# Reading an antibody interface on a DUF721 domain-containing protein, one mutation at a time

The target is a DUF721 domain-containing protein from unclassified bacteria. The binder is an antibody Fv with a heavy chain (HC) and a light chain (LC), each numbered sequentially from its first residue.

Target sequence: MDKLSDFLNSSLNNKGLSGATGGAVVCFWADEWGKGRFKPISYFRGVLKVSVDSASAAQELQMESHKLIKHLNLIAAQNNGPKVREIRIVNIE

Starting binder: VH: EVKLLESGPGLVQPSQTLSLTCTVSGFSLTSYIVSWVRQPPGKGLEWIAAIWLAGVKEYNSALKSRLSINRDTSKSQVFLKMNSLQTEDTAIYFCTREDLGMAFDYWGPGTMVTVSS VL: DIQMTQSPPSLSASLGDKVTITCQASQDIDAYLAWYQQKPGKAPRQLIRYASDLLLGTPSRFSGSGSGRDFSFSISNVASEDIASYYCLQTNWSDTFGAGTKLEIK

Here is the predicted structure of the unmutated complex.
Amino acid sequence: MDKLSDFLNSSLNNKGLSGATGGAVVCFWADEWGKGRFKPISYFRGVLKVSVDSASAAQELQMESHKLIKHLNLIAAQNNGPKVREIRIVNIE
Amino acid sequence: EVKLLESGPGLVQPSQTLSLTCTVSGFSLTSYIVSWVRQPPGKGLEWIAAIWLAGVKEYNSALKSRLSINRDTSKSQVFLKMNSLQTEDTAIYFCTREDLGMAFDYWGPGTMVTVSS
Amino acid sequence: DIQMTQSPPSLSASLGDKVTITCQASQDIDAYLAWYQQKPGKAPRQLIRYASDLLLGTPSRFSGSGSGRDFSFSISNVASEDIASYYCLQTNWSDTFGAGTKLEIK
Repeated sequence: MDKLSDFLNSSLNNKGLSGATGGAVVCFWADEWGKGRFKPISYFRGVLKVSVDSASAAQELQMESHKLIKHLNLIAAQNNGPKVREIRIVNIE
Repeated sequence: EVKLLESGPGLVQPSQTLSLTCTVSGFSLTSYIVSWVRQPPGKGLEWIAAIWLAGVKEYNSALKSRLSINRDTSKSQVFLKMNSLQTEDTAIYFCTREDLGMAFDYWGPGTMVTVSS
Repeated sequence: DIQMTQSPPSLSASLGDKVTITCQASQDIDAYLAWYQQKPGKAPRQLIRYASDLLLGTPSRFSGSGSGRDFSFSISNVASEDIASYYCLQTNWSDTFGAGTKLEIK
């Protein structure tokens, strides 16, 4: 909770982020999940876009994506935040 | 390297509350899911509860009304409480870690809990 | 809740046999199924992830297959060290174990 608390406090202290914090929270926890193995790009209307740097990284993400989506949706339910229905890979390097 | 170790009371009486502690090392509680799984003597495995990276909690639906999972990330500890114990709750209780692309990859040795008057 | 029906509950084999264990999910779980081995007095050990991917250290005589609702786990050339109970685990929803299969060598 410390990293999430710090992020939320920063967002609240910057009042210009109101209305956009839901997508930022999704990207934050996706980034924490990934530990550098993929990069969250954006969130829009249930779709989390990410990039990976190889086909093997894309395959590993596919094997874990159901748990990542579940985790993001557990967070959303607890915080009345946006739901994720799909992770979409937009770059393979 | 990665280790999980359960501790608990051993023998408890019916209607009492079970308190179990899982102490982990070799990984951060904010980076992995930690679950409790139990196994009655001579029987199969039953998943009980999990605490996820963000601290969100998940419970076995049949047991949810009696369960509470919590953690202290600074002490690397996960706690399980189970109210209203009955003899059917006698089991080995395992603490286990779920890796991001796998199911439960590391397990503690388990702690036996006997519910008997 | 997803029910996992694992069969058979017990199995007797000779050394060198091929044995097969099945799990059926009550709902579609894609390929989100793992296989575990548990020897008496020990914690379970994961052998297979994502229905068919062997973990490092899992002997190649173990294999898994299936997707959706129907899954199989096989041991070719059964050895004495394979005496154990075997469990499937679905991880698509709340984690659910199959009831287990006890393998004995005759």

Structures and outcomes alike are computed, not measured: each call on binding is a prediction that rests on how a modelled interface scores.

## 1. HC Ala54Arg

Variant Ala54Arg on the binder's HC; predicted affinity is strongly decreased relative to the running best, which here is the starting design. Ala54 sits in CDR-H2, where its small side chain packs against Trp29 and Ile75 of the target and its backbone hydrogen-bonds to the target's His71. With arginine, the model settles on no reliable pose, so there are no new contacts to compare. Size is a plausible reason: a long, charged side chain replaces a single methyl group in a close-packed spot. Ala54 stays.

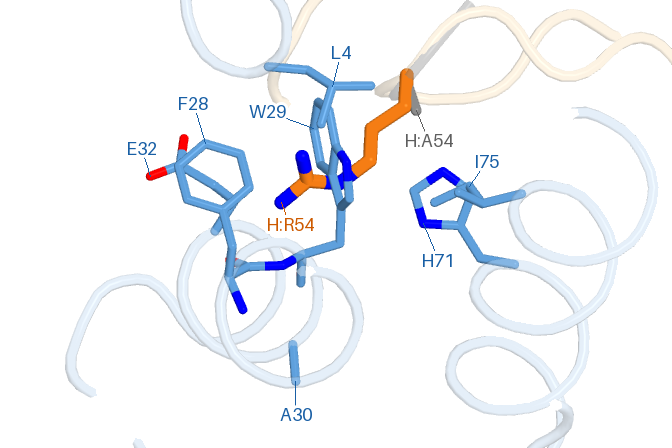
HC Ala54Arg laid onto the earlier design's pose, with the old side chain in gray, the new one in orange and target residues, including Trp29, His71 and Ile75, in blue. Only one of the repeated predictions is pictured each time, with dashes for its possible hydrogen bonds; the discussion ignores those that don't recur across predictions.

## 2. HC Trp52Phe

If you make Trp52Phe in this binder's HC, predicted binding to the target goes down, and by a lot. Trp52, also in CDR-H2, covers a broad patch of the target: Trp33, Lys67, Lys70, His71 and Leu74. The phenylalanine variant gives no dependable pose. Phenylalanine is still aromatic, but it is smaller and lacks the polar N-H of the tryptophan ring. Losing that polarity beside lysines and a histidine may matter, though the model lists no hydrogen bond from this side chain. Trp52 stays.

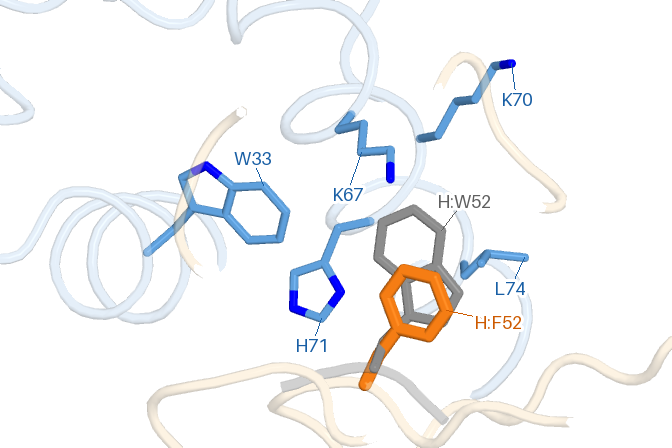
HC Trp52Phe, shown with target residues Trp33, Lys67, Lys70, His71 and Leu74.

## 3. HC Leu53Phe

Bottom line on Leu53Phe in the HC: much poorer predicted binding. Leu53 is the next residue along CDR-H2, and it packs on the target's Trp33 and His71. Phenylalanine is also nonpolar, yet the model cannot place this variant with confidence. Since greasiness is kept, the likelier problem is the larger, flat ring where a compact leucine sat. The running best is unchanged.

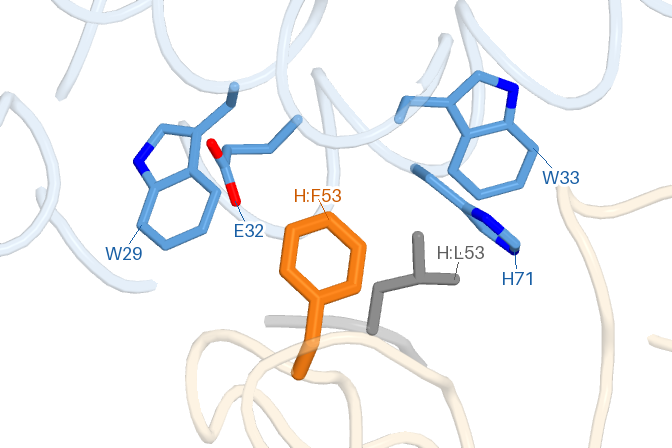
HC Leu53Phe, shown with target residues Trp29, Glu32, Trp33 and His71.

## 4. HC Trp52Tyr

Scored Trp52Tyr in the HC. Verdict: a clear predicted gain. This is the CDR-H2 position of the second variant, now given a different aromatic residue. Tyr52 touches less of the target than Trp52 did, keeping His71 and Leu74 but not Trp33, Lys67 or Lys70. Elsewhere, LC Thr91 gains a hydrogen bond to the target's His66, and the backbone of LC Trp93 gains one to Lys70. Tyrosine carries a polar hydroxyl that phenylalanine lacks, which may help it suit this partly polar patch. Tyr52 is carried forward into the new running best.

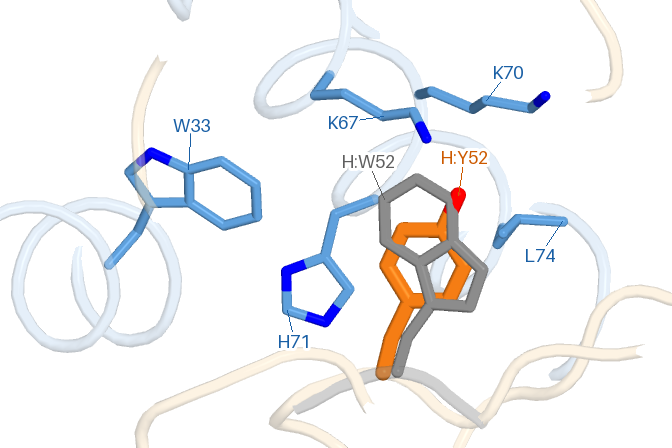
HC Trp52Tyr, shown with target residues Trp33, Lys67, Lys70, His71 and Leu74.

## 5. HC Ala54Leu

The Ala54Leu variant of the binder's HC loses a great deal of predicted affinity. In the running best, Ala54 packs on the target's Trp29, His71 and Ile75, with its backbone hydrogen bond to His71 in place. Leu54 still packs on Trp29 and His71 and adds Glu32, but it loses Ile75 and the backbone bond. The neighboring CDR-H1 also lets go: Ser31 and Tyr32 lose Lys35, and Ile33 loses Trp33. New contacts from Tyr52 to Trp33 and from Val56 to His71 do not make up for this. Leucine has no charge, so bulk is the simplest explanation, and it fits the arginine result too. Ala54 stays.

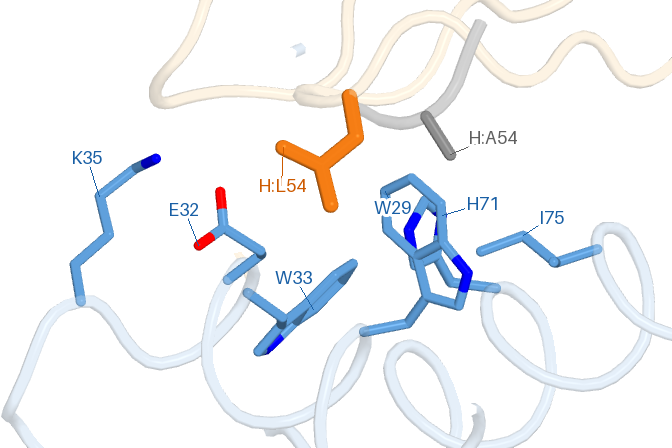
HC Ala54Leu, shown with target residues Trp29, Glu32, Trp33, Lys35, His71 and Ile75.

## 6. HC Ile33Phe

Variant Ile33Phe on the binder's HC; predicted affinity is far lower relative to the running best. Ile33 lies in CDR-H1 and packs on the target's Trp33. Phe33 keeps that contact and adds His71, so locally it looks like an improvement. The cost appears nearby: Ala54 loses its backbone hydrogen bond to His71, and HC Glu58 loses its salt bridge with Lys70. In the LC, Trp93 gains packing on Lys70, while the Tyr32 side chain trades a hydrogen bond to the backbone of Gln62 for one to the backbone of Met63. The bulkier ring probably shifts its surroundings. Ile33 stays.

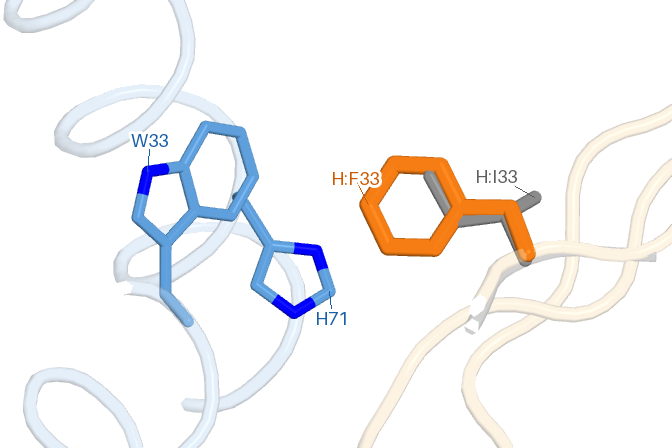
HC Ile33Phe, with the old binder laid onto the new pose, shown with target residues Trp33 and His71.

## 7. HC Leu100Asp

If you make Leu100Asp in this binder's HC, predicted binding to the target drops sharply. Leu100 is in CDR-H3, packed on the target's Trp33 and Arg37. An acid near an arginine might sound attractive, but the model finds no pose it can trust. A likely reason is that aspartate gives up the nonpolar surface that leucine sets against Trp33. Leu100 stays.

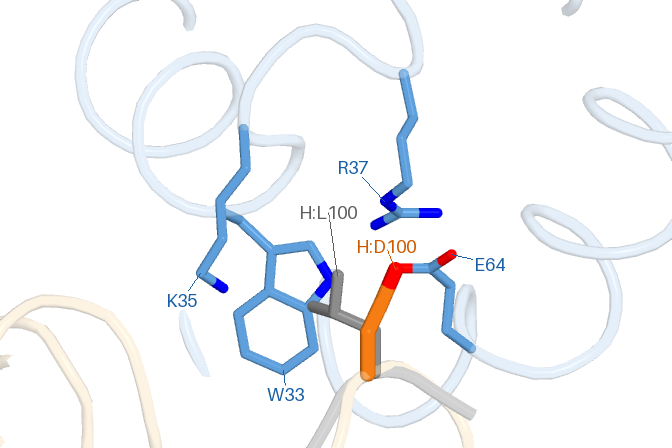
HC Leu100Asp laid onto the earlier design's pose, shown with target residues Trp33, Lys35, Arg37 and Glu64.

## 8. HC Val56Leu

Bottom line on Val56Leu in the HC: much poorer predicted binding. Val56, in CDR-H2, packs on Leu74, Ile75 and Gln78 of the target. Leucine is just as nonpolar and only one carbon larger, yet the modelled pose becomes unreliable. With polarity unchanged, the extra size and different shape are the likeliest culprits. Val56 stays.

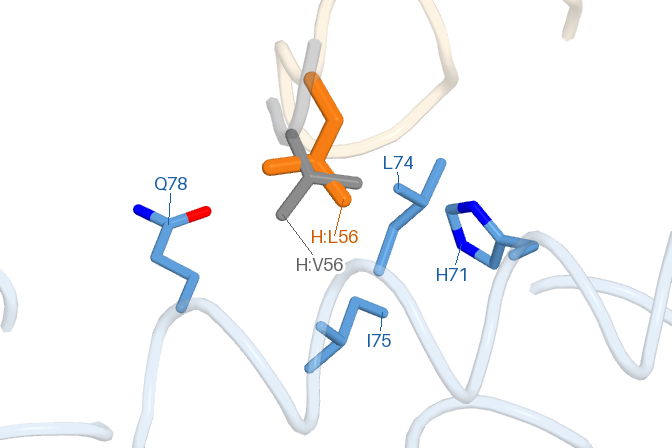
HC Val56Leu, shown with target residues His71, Leu74, Ile75 and Gln78.

## 9. LC Trp93Gly

Scored Trp93Gly in the LC. Verdict: a clear predicted gain. Trp93 is in CDR-L3, and its listed contact is a backbone hydrogen bond to the target's Lys70. Gly93 makes the same bond, which is possible because the backbone, not the side chain, forms it. That explains why removing a large ring costs nothing obvious, but the contacts do not show why binding should improve. Gly93 joins Tyr52 in the new running best.

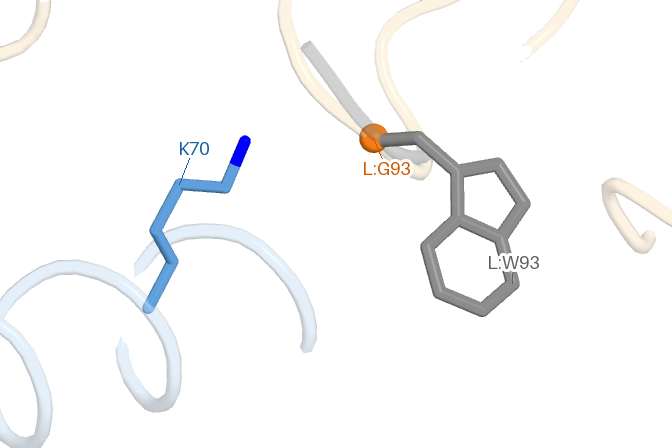
LC Trp93Gly, shown with target residue Lys70.

## 10. HC Thr30Gly

The Thr30Gly variant of the binder's HC roughly keeps its predicted affinity. Thr30, in CDR-H1, hydrogen-bonds to Lys3 near the start of the target chain. Glycine has no side chain to replace that bond and makes no steady contact with the target. The near-identical result suggests that the Lys3 bond contributes little. The running best keeps Thr30.

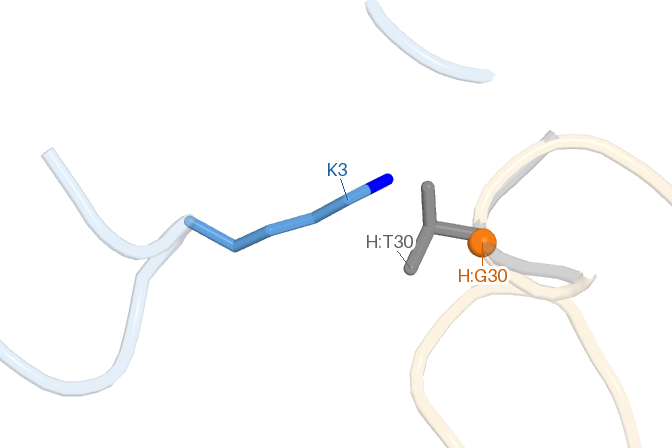
HC Thr30Gly, shown with target residue Lys3.

## 11. HC Tyr52Leu

Variant Tyr52Leu on the binder's HC; predicted affinity is greatly decreased relative to the running best. Tyr52 packs on the target's His71 and Leu74. Leucine could in principle still meet Leu74, but the model offers no convincing pose. Leucine lacks both the aromatic ring and the polar hydroxyl. Together with the phenylalanine result, this hints that an aromatic ring with a polar group is what suits position 52. Tyr52 stays.

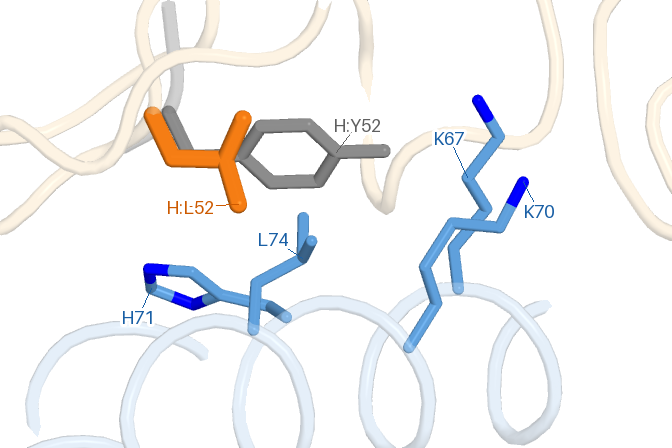
HC Tyr52Leu laid onto the earlier design's pose, shown with target residues Lys67, Lys70, His71 and Leu74.

## 12. HC Tyr32Phe

If you make Tyr32Phe in this binder's HC, predicted binding to the target stays about where it is. Tyr32, in CDR-H1, packs on the target's Lys35, and Phe32 does the same. The only chemical difference is the hydroxyl, which seems to add little here; the ring supplies the contact either way. The running best keeps Tyr32.

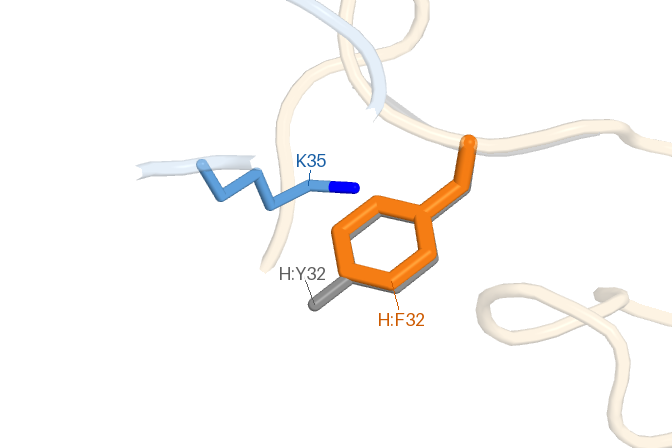
HC Tyr32Phe, shown with target residue Lys35.

## 13. HC Glu98Asp

Bottom line on Glu98Asp in the HC: clearly improved predicted binding. Glu98, in CDR-H3, both packs on the target's Lys67 and forms a salt bridge with it. Aspartate has the same negative charge on a side chain one carbon shorter; it keeps the salt bridge but not the packing. Elsewhere, HC Val56 loses Gln78, and LC Arg49 loses its salt bridge with Glu60. The retained charge pairing makes sense, but a shorter contact list does not explain a gain. Asp98 is carried forward with Tyr52 and Gly93.

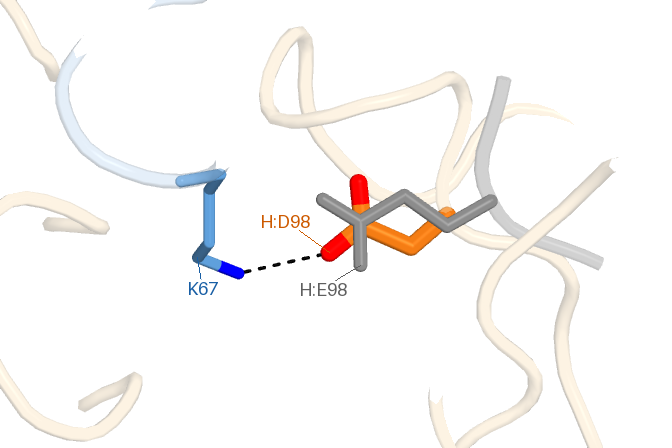
HC Glu98Asp, shown with target residue Lys67.

## 14. HC Thr30Arg

Scored Thr30Arg in the HC. Verdict: neutral, as predicted. In this running best, Thr30 only grazes the target's Lys35. Arg30 reaches Met1 and Asp2, packing on both and forming a salt bridge with Asp2, as opposite charges allow. HC Val56 also regains Gln78, and LC Arg49 packs on Met63. None of this shifts the overall prediction, so extra contacts need not mean tighter binding. Thr30 stays.

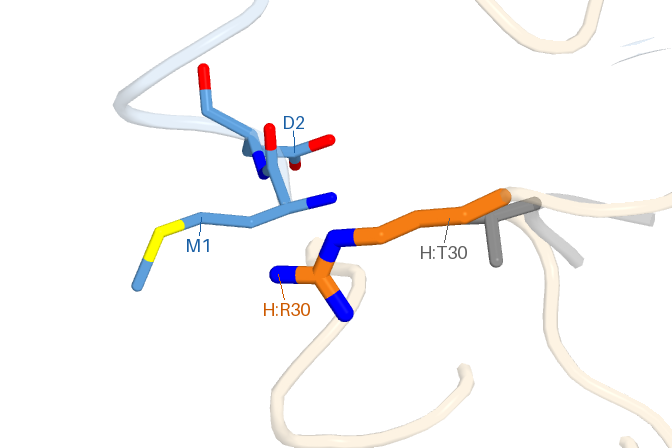
HC Thr30Arg, shown with target residues Met1 and Asp2.

## 15. HC Leu100Phe

The Leu100Phe variant of the binder's HC broadly keeps its predicted affinity. Leu100 packs on the target's Trp33; Phe100 does too, and extends to Arg37 and Glu64. Both side chains are nonpolar, which may be why this swap is tolerated where aspartate is not. The added contacts bring no predicted benefit, and Leu100 stays.

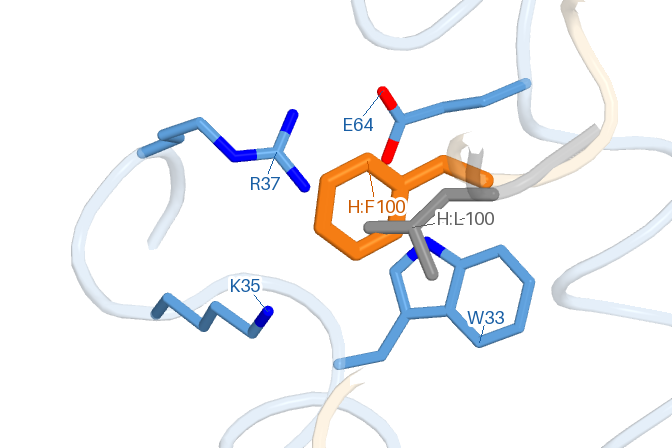
HC Leu100Phe, shown with target residues Trp33, Lys35, Arg37 and Glu64.

## The overall best

The overall best is the running best from Glu98Asp. It carries HC Trp52Tyr, LC Trp93Gly and HC Glu98Asp, and its predicted binding is far better than the starting design's.

Final binder: VH: EVKLLESGPGLVQPSQTLSLTCTVSGFSLTSYIVSWVRQPPGKGLEWIAAIYLAGVKEYNSALKSRLSINRDTSKSQVFLKMNSLQTEDTAIYFCTRDDLGMAFDYWGPGTMVTVSS VL: DIQMTQSPPSLSASLGDKVTITCQASQDIDAYLAWYQQKPGKAPRQLIRYASDLLLGTPSRFSGSGSGRDFSFSISNVASEDIASYYCLQTNGSDTFGAGTKLEIK

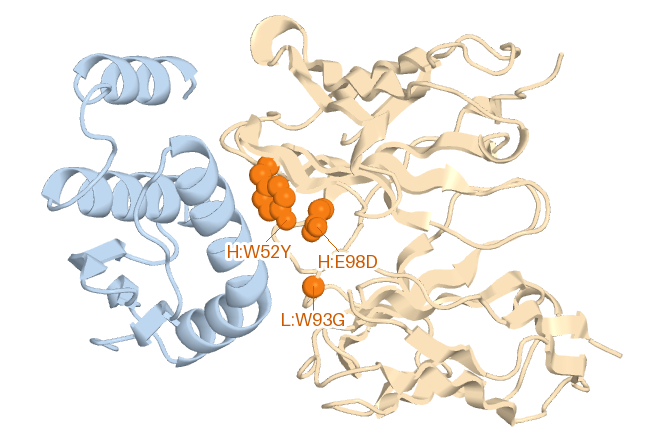
The whole final complex, with the target in pale blue, the binder in pale orange and the side chains that differ from the start as orange spheres.

## What this target wants from a binder

The predictions favor a snug CDR-H2 laid against the target's Trp29, Trp33, His71, Leu74 and Ile75. HC position 54 needs to stay small, since both larger residues tried there fare badly. Positions 53 and 56 favor the compact Leu and Val already present, though each was tested with only one replacement. Position 52 favors tyrosine over tryptophan, and either over phenylalanine or leucine.

Around Trp33, HC position 33 favors isoleucine over phenylalanine, while position 100 accepts leucine or phenylalanine but not aspartate. The target's lysines call for acids: at HC position 98, aspartate is favored over glutamate for pairing with Lys67. HC Glu58 with Lys70 and LC Asp95 with Lys67 follow the same logic, but neither was varied, so their importance is untested.

At LC position 93, glycine is favored over tryptophan, for reasons the contacts leave open. HC positions 30 and 32 tolerate the changes tried, so they look like poor places to seek large gains. Above all, the predictions favor avoiding added bulk in the tight parts of CDR-H1 and CDR-H2, and counting a new contact as progress only when predicted binding improves with it.